# Supplementary Note: Sequence Changes in a Minibinder Against a Protoglobin Domain-Containing Protein

The target is a protoglobin domain-containing protein from Stappiaceae, and the sequence shown may be one domain of it.

Target sequence: MDFHHIQSSIAAQKIGLFEICAEDMLFARKAWRYIYPYSETALSDFYENDFVKKLTGQLPNYSKLILVGKQINYWNNIFSHGFDETYINDAIRIINVHQKLGISLSDYITSYAIMLQEFEDVLRNERANDLCLAENLSGLRKVFFVDISIVCSLYTDVKPRPL

Starting binder sequence: SKAEELKNELKKGNLKKGIEVIKGLSKEQLKKTAADTALKMYDELPDDEFEKAYMNMKKVYAEVLK

Predicted complex (target, then binder):
């Protein structure tokens, strides 16, 4: 069983559990389109958060500018192509870095919550009067939690058991 | 198609006609038509028109599912 087949199966399982439909992806892509022009500032604020700085302080050759660029590319791929082969490869690289630094899964998930709040704040500030703001927020959150759930599955040293 | 017909009525704001398009559809047909219509509106309409038409679709579905 090849690596990409296994990772695609995990993504499909999580998408099913969250009941992600075509409409959710439409609103998620729309939300990201609105967030994208502000994404450098939002992600810069994310990396300046005191909790996040504690984690990045362990990185050799830390560069906020480089990490912001990598985050934008990561999210662009998800919102443009979904949870594809590029996504899986990138997620595994990111997980490996976090594991080498000894960053706990709990701290990793806390960082996700902080980042999601930054992106939601962009929508609330810039798109407050949109008729579909609730749908955009919902789609964005669903994509975030699918990503979080996949990362948790790959990150956690869970003993596999056949069902 | 039901989705094309519904899209056209929702663009115009014709809620009564929109209800007529989908009245009597099964639960599964209603779900498929909603998804297909949303995709058509997303592909064809500017953002502001899409949002108004989508809200019209929610109103039509709320009435049909009453």
């Amino acid at each position: 069983m090849d690596f990409h087949h296994i990772q695609s199966s995990i993504a499909a399982q999580k998408i099913g559990l969250f009941e992600i439909c075509a409409e959710d992806m439409l609103f998620a892509r729309k939300a990201w389109r609105y967030i994208y022009p502000y994404s450098e500032t939002a992600l810069s604020d994310f990396y300046e958060n005191d909790f996040v700085k504690k984690l990045t302080g362990q990185l050799p050759n830390y560069s906020k500018l480089i990490l912001v660029g990598k985050q934008i590319n990561y999210w662009n791929n998800i919102f443009s192509h979904g949870f594809d082969e590029t996504y899986i490869n990138d997620a595994i690289r990111i997980i490996n870095v976090h594991q080498k630094l000894g960053i706990s899964l709990s701290d990793y998930i806390t960082s996700y919550a902080i980042m999601l709040q930054e992106f939601e704040d962009v929508l609330r500030n810039e798109r407050a009067n949109d008729l579909c703001l609730a749908e955009n927020l919902s789609g964005l959150r669903k994509v975030f939690f699918v990503d979080i759930s996949i990362v948790c599955s790959l990150y956690t040293d869970v003993k596999p058991r056949p069902l | 198609s039901k989705a094309e017909e519904l899209k056209n009525e929702l663009k115009k704001g014709n809620l009564k006609k929109g209800i007529e398009v989908i009245k009597g559809l099964s639960k599964e047909q209603l779900k498929k038509t909603a998804a297909d219509t949303a995709l058509k509106m997303y592909d064809e309409l500017p953002d502001d028109e899409f949002e108004k038409a989508y809200m019209n679709m929610k109103k039509v579905y709320a009435e049909v599912l009453k």

All structures and all changes in binding described here are the output of computational models; none was measured in an experiment.

## Tyr54 to Val

The Tyr54 to Val candidate looked, by prediction, like a worse binder than the baseline, which at this point was the starting design. Residue 54 lies in the binder's fourth helix. The model placed neither version on the target with confidence, so no contacts were available to explain the result. Val lacks both the aromatic ring and the hydroxyl group of Tyr, and losing one or both may have mattered. The starting design was kept.

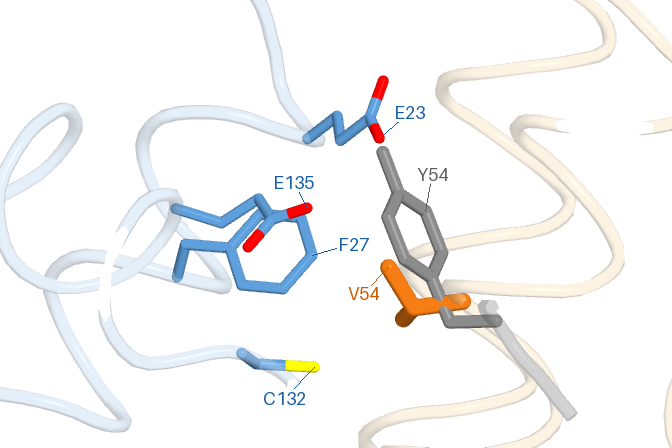
Close-up of the binder's Tyr54 to Val change, with the old side chain in gray, the new one in orange, and target residues Glu23, Phe27, Cys132 and Glu135 in blue. Only one of the repeated predictions is pictured each time, with dashes for its possible hydrogen bonds; the text goes by what most predictions agree on, which may be fewer bonds.

## Tyr54 to His

With Tyr54 changed to His, binding to the target was presumably reduced. His keeps an aromatic ring, but a smaller one, and has no hydroxyl group. Again neither version had a reliable predicted placement, so the contacts could not say which difference counted. The starting design remained the baseline.

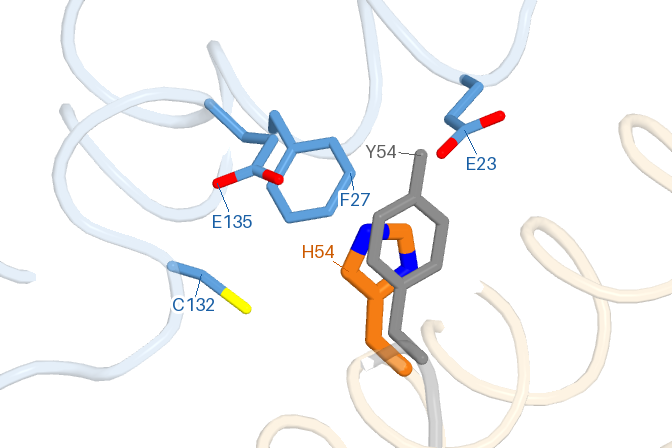
Close-up of the binder's Tyr54 to His change, with target residues Glu23, Phe27, Cys132 and Glu135.

## Glu51 to Gln

What Glu51 to Gln did, according to the model, was reduce binding. The residue is in helix 4, one turn before Tyr54. The change removes a negative charge while keeping a side chain of similar size and polarity. Without a dependable pose before or after, the loss went unexplained, and the starting design was carried forward once more.

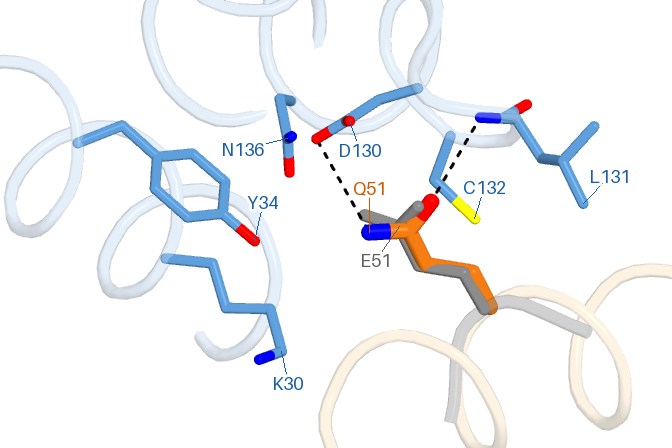
Close-up of the binder's Glu51 to Gln change, with target residues Lys30, Tyr34, Asp130, Leu131, Cys132 and Asn136.

## Ala35 to Glu with Lys58 to Gln

Against the target, Ala35 to Glu together with Lys58 to Gln made for a worse binder, as predicted. The first change puts a negative charge in helix 3; the second removes a positive charge from helix 4. The two were made together, so the loss cannot be assigned to either, and the model offered no trustworthy contacts for guidance. The baseline did not change.

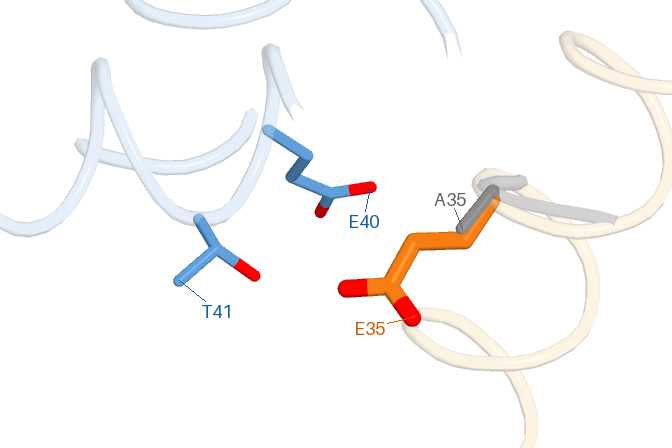
Close-up of the binder's Ala35 to Glu change, made alongside Lys58 to Gln, with the old binder laid onto the new pose and target residues Glu40 and Thr41 drawn.

## Ala34 to Arg

The Ala34 to Arg candidate looked like a far better binder than the baseline in the predictions. Residue 34 is in helix 3. Ala had no reliably modelled contacts there, whereas Arg34 was modelled against the target's Glu23, packing on it and forming a salt bridge. A likely reason for the gain is the pairing of opposite charges, which the small, uncharged Ala could not provide. This candidate became the new baseline.

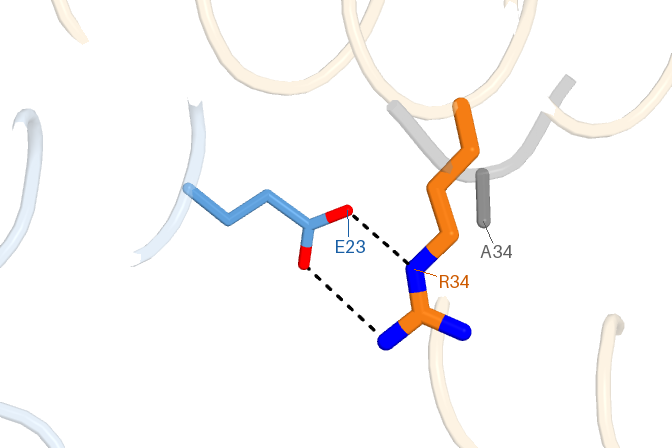
Close-up of the binder's Ala34 to Arg change, with target residue Glu23.

## Glu51 to Ser

With Glu51 changed to Ser, binding to the target was presumably enhanced. In the new baseline's pose, Glu51 made a salt bridge with the target's Lys30, hydrogen-bonded to the backbone of its Leu131 and Cys132, and packed on all three, but it also sat close to the target's Asp130, which carries the same negative charge. Ser51 gave up most of these contacts, hydrogen-bonding to Asp130 and packing on Cys132.

Relief from the like charge may have contributed. It cannot be the whole account, because Gln also removes that charge and was predicted to do worse, though in the starting design, where no pose was reliable. The Ser51 candidate became the baseline.

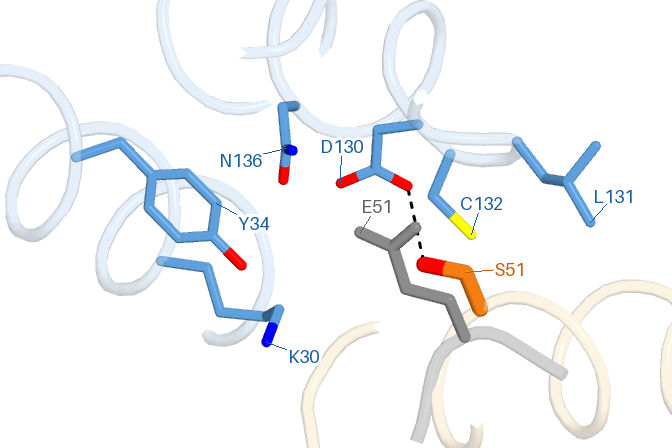
Close-up of the binder's Glu51 to Ser change, with target residues Lys30, Tyr34, Asp130, Leu131, Cys132 and Asn136.

## Phe50 to His with Tyr54 to Asp

What Phe50 to His and Tyr54 to Asp did together, by the model's estimate, was reduce binding by a large margin. In the baseline, Phe50 packed on the target's Leu26, Phe27 and Lys30. Tyr54 hydrogen-bonded to the target's Glu23 and packed on Glu23, Phe27, Cys132 and Glu135. With both replaced, the model no longer had a confident placement. The pair exchanged two large aromatic side chains for smaller, more polar ones, which probably suit the greasy part of this surface less well. The separate contributions are unknown. The baseline was retained.

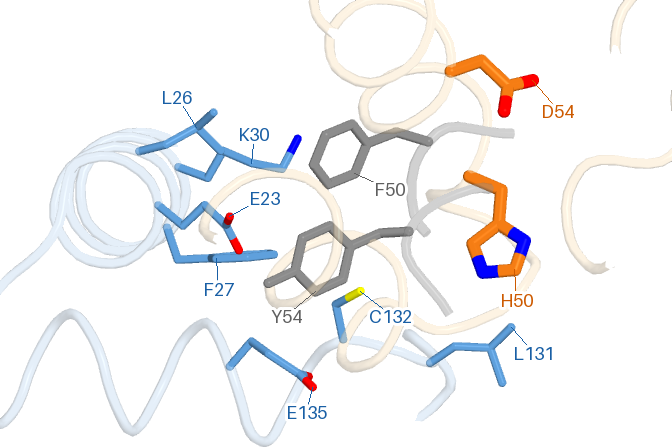
Close-up of the binder's Phe50 to His and Tyr54 to Asp changes, laid onto the earlier design's pose, with target residues Glu23, Leu26, Phe27, Lys30, Leu131, Cys132 and Glu135.

## Asp47 to Lys

Against the target, Asp47 to Lys made for a far worse binder, as predicted. Asp47, in helix 4, formed salt bridges with the target's Lys30 and Arg33, and it both hydrogen-bonded to and packed on the target's Tyr34. Lys47 kept no lasting contact. The probable reason is charge: a positive side chain replaced a negative one opposite two positive target residues. The baseline stood.

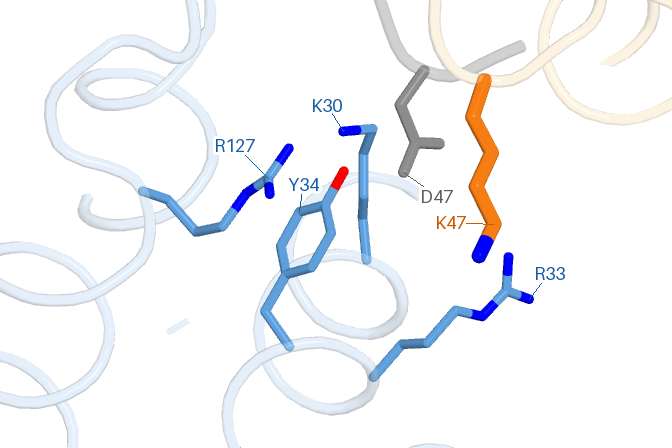
Close-up of the binder's Asp47 to Lys change, with target residues Lys30, Arg33, Tyr34 and Arg127.

## Leu39 to Gln with Met55 to Gln

The candidate with Leu39 to Gln and Met55 to Gln looked like a better binder than the baseline, again by prediction. Leu39, in helix 3, had only grazed the target's Leu26; Gln39 made similarly marginal contact with Leu26 and Arg29. The clearer difference was in helix 4. Met55 had packed on the target's Leu131, while Gln55 hydrogen-bonded to the backbone of Leu131 and to Glu135.

These new polar contacts may account for the gain, but the changes were not tested apart. The double change was carried into the baseline.

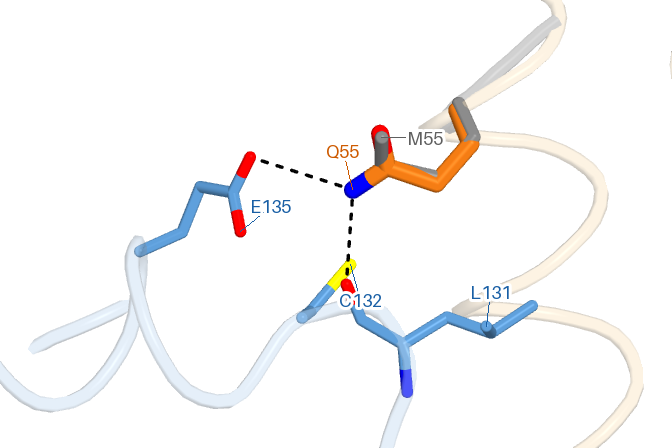
Close-up of the binder's Met55 to Gln change, made alongside Leu39 to Gln, with target residues Leu131, Cys132 and Glu135.

## Arg34 to Leu with Ala38 to Thr

With Arg34 changed to Leu and Ala38 to Thr, binding to the target was presumably much reduced. Leu34 held no stable contact where Arg34 had formed its salt bridge with the target's Glu23. Ala38, also in helix 3, had packed on Glu23, whereas Thr38 only brushed Glu23 and Leu26. Elsewhere, the binder's Phe50 lost its packing on the target's Leu26. Leu cannot pair with an acidic residue, a plausible part of the loss, though Thr38 may share in it. The baseline was unchanged.

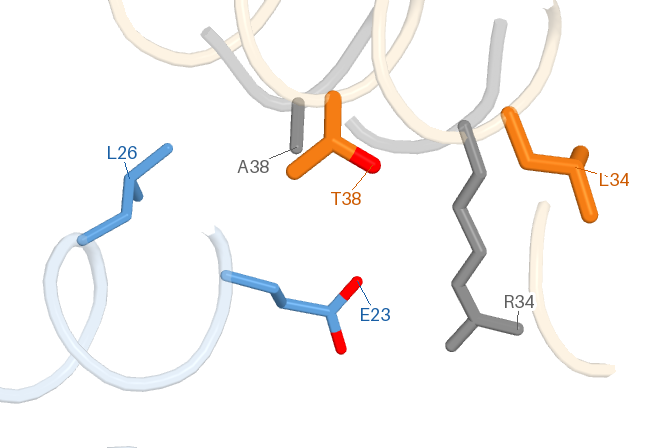
Close-up of the binder's Arg34 to Leu and Ala38 to Thr changes, with target residues Glu23 and Leu26.

## Arg34 to Gln with Ala35 to Leu

What Arg34 to Gln and Ala35 to Leu did together, in the model, was reduce binding substantially. Gln34 is polar but uncharged, and it made only slight contact with the target's Glu23, without the salt bridge. Leu35 gained packing on the target's Ala22, where Ala35 had touched Ala22 and Glu23 lightly. The binder's Ala38 lost its packing on Glu23. The missing charge pair is a likely contributor, but the effect of Leu35 was not isolated. The baseline stayed in place.

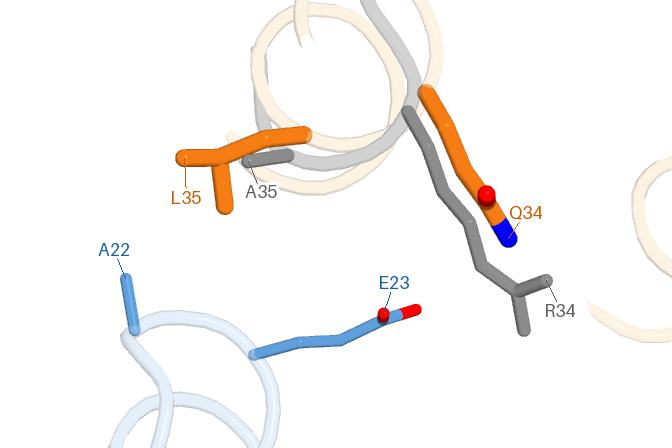
Close-up of the binder's Arg34 to Gln and Ala35 to Leu changes, with target residues Ala22 and Glu23.

## Ala35 to Pro with Leu45 to Phe

Against the target, Ala35 to Pro with Leu45 to Phe made for a better binder, as predicted. The contacts do not show why. Pro35 touched the target's Ala22 and Glu23 as lightly as Ala35 had, and residue 45, in a loop, had no lasting target contact as either Leu or Phe. Nor can the two changes be separated. This candidate became the baseline.

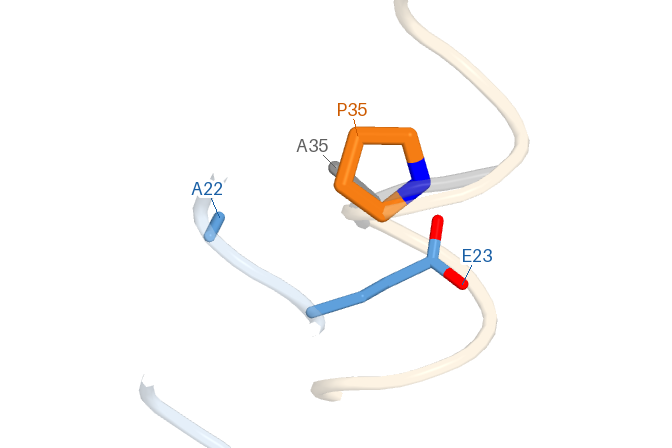
Close-up of the binder's Ala35 to Pro change, made alongside Leu45 to Phe, with target residues Ala22 and Glu23.

## Leu10 to Val

The Leu10 to Val candidate looked like neither a better nor a worse binder than the baseline, by prediction. Residue 10 is in helix 1 and had no stable target contact before or after. The change also swaps one greasy side chain for a slightly smaller one. The baseline was kept.

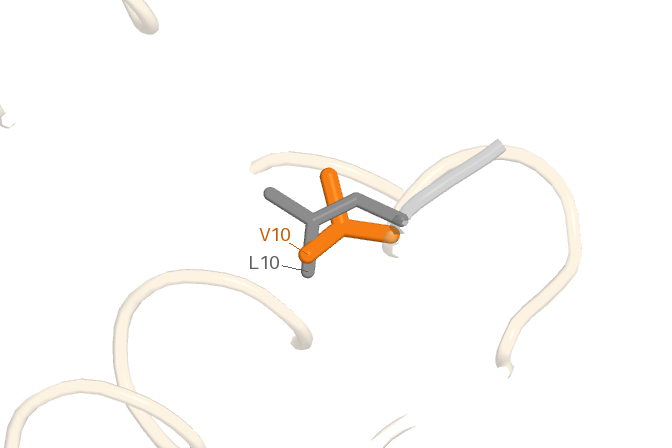
Close-up of the binder's Leu10 to Val change, with no target residue near enough to be drawn.

## Leu10 to Val with Val21 to Thr

With Leu10 changed to Val and Val21 to Thr, binding to the target was presumably maintained. Residue 21, in helix 2, likewise had no steady contact with the target as either Val or Thr, which fits the lack of effect. The baseline was not replaced.

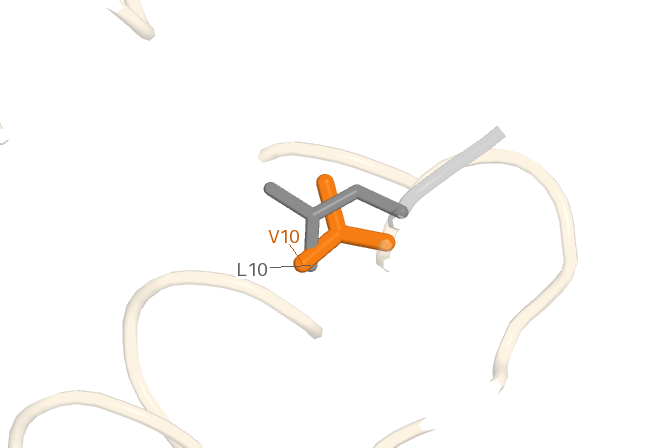
Close-up of the binder's Leu10 to Val change, made alongside Val21 to Thr, with no target residue near enough to be drawn.

## Gln29 to Glu

What Gln29 to Glu did, as far as the model could tell, was leave binding as it was. The change adds a negative charge in helix 3, but neither side chain had a lasting target contact, so the charge probably had little to act on. The baseline was again retained.

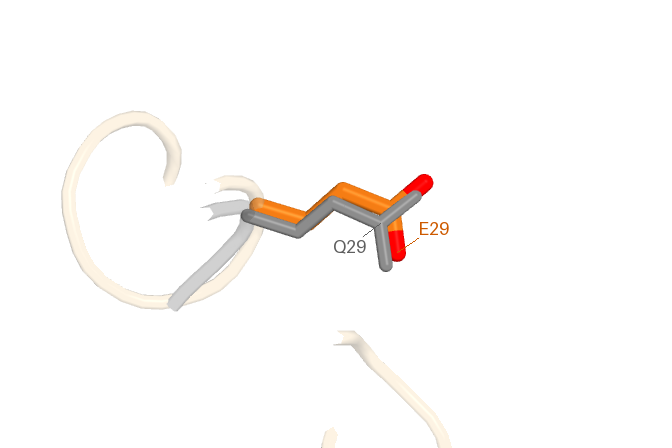
Close-up of the binder's Gln29 to Glu change, with no target residue near enough to be drawn.

## Lys58 to Tyr

Against the target, Lys58 to Tyr made for a far worse binder, as predicted. Lys58, in helix 4, formed a salt bridge with the target's Glu135; Tyr58 had no stable contact. The binder's Asp48 gained a salt bridge with the target's Arg127, but Phe50 lost its packing on Leu26 and Tyr54 its packing on Glu135. Loss of the positive charge facing Glu135 is the simplest explanation. The baseline was left as it was.

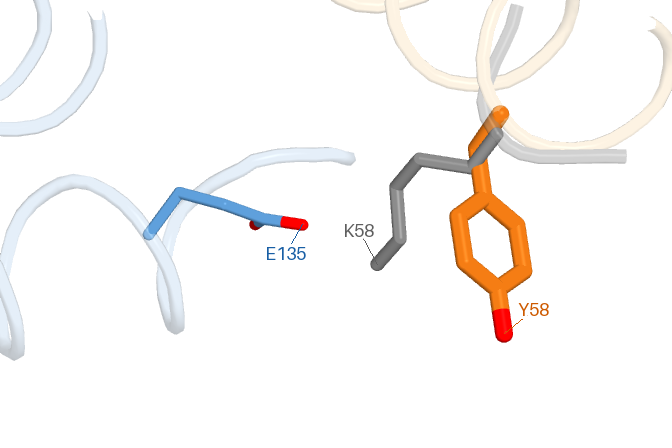
Close-up of the binder's Lys58 to Tyr change, with target residue Glu135.

## The best design

The best design overall was the candidate with Ala35 to Pro and Leu45 to Phe, which also carries Ala34 to Arg, Glu51 to Ser, Leu39 to Gln and Met55 to Gln. It was predicted to bind far better than the starting design, with a confidently modelled interface.

Final binder sequence: SKAEELKNELKKGNLKKGIEVIKGLSKEQLKKTRPDTAQKMYDEFPDDEFSKAYQNMKKVYAEVLK

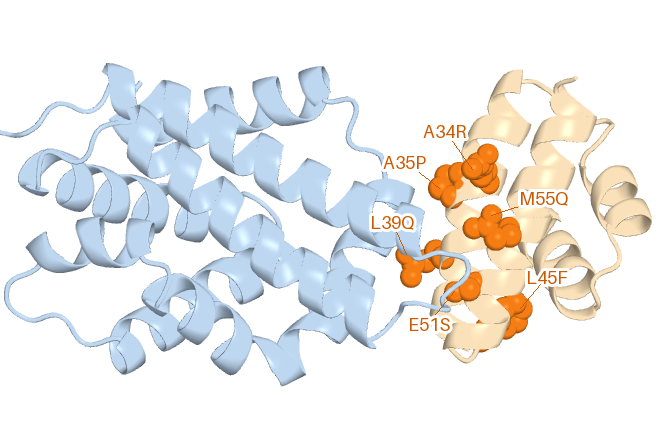
The whole final complex, with the target in pale blue, the binder in pale orange, and the side chains that differ from the starting design shown as orange spheres.

## What this target wants from a binder

The predictions favor a binder that matches the target's charges around a greasy center, mostly through helix 4 with support from helix 3.

Position 34 favors Arg, opposite the target's Glu23. Ala was predicted to be much weaker there, as were Leu and Gln, although those two were tested only with a second change. Position 47 favors a negative side chain such as Asp, facing the target's Lys30 and Arg33; Lys is one to avoid. Position 58 favors Lys, facing Glu135. Tyr was much worse there, and Gln was worse in company with Glu35.

Position 54 favors Tyr, which combines packing with a hydrogen bond to Glu23; Val and His each did worse alone. Phe50 packs on the target's Leu26, Phe27 and Lys30, and a large aromatic seems suited to that role, though it was replaced only together with Tyr54. Tyr42 and Lys52 also pack on the target in the final model, but neither was varied.

Near the target's Asp130 and Leu131, small or uncharged polar side chains did well: Ser at 51, and Gln at 55, the latter with the doubt that Leu39 changed too. Neutrality alone is not enough at 51, since Gln did worse there in the starting design. The benefit of Pro35 with Phe45 remains unexplained. Positions 10, 21 and 29, away from the interface, tolerated the changes tried and offered no predicted gain.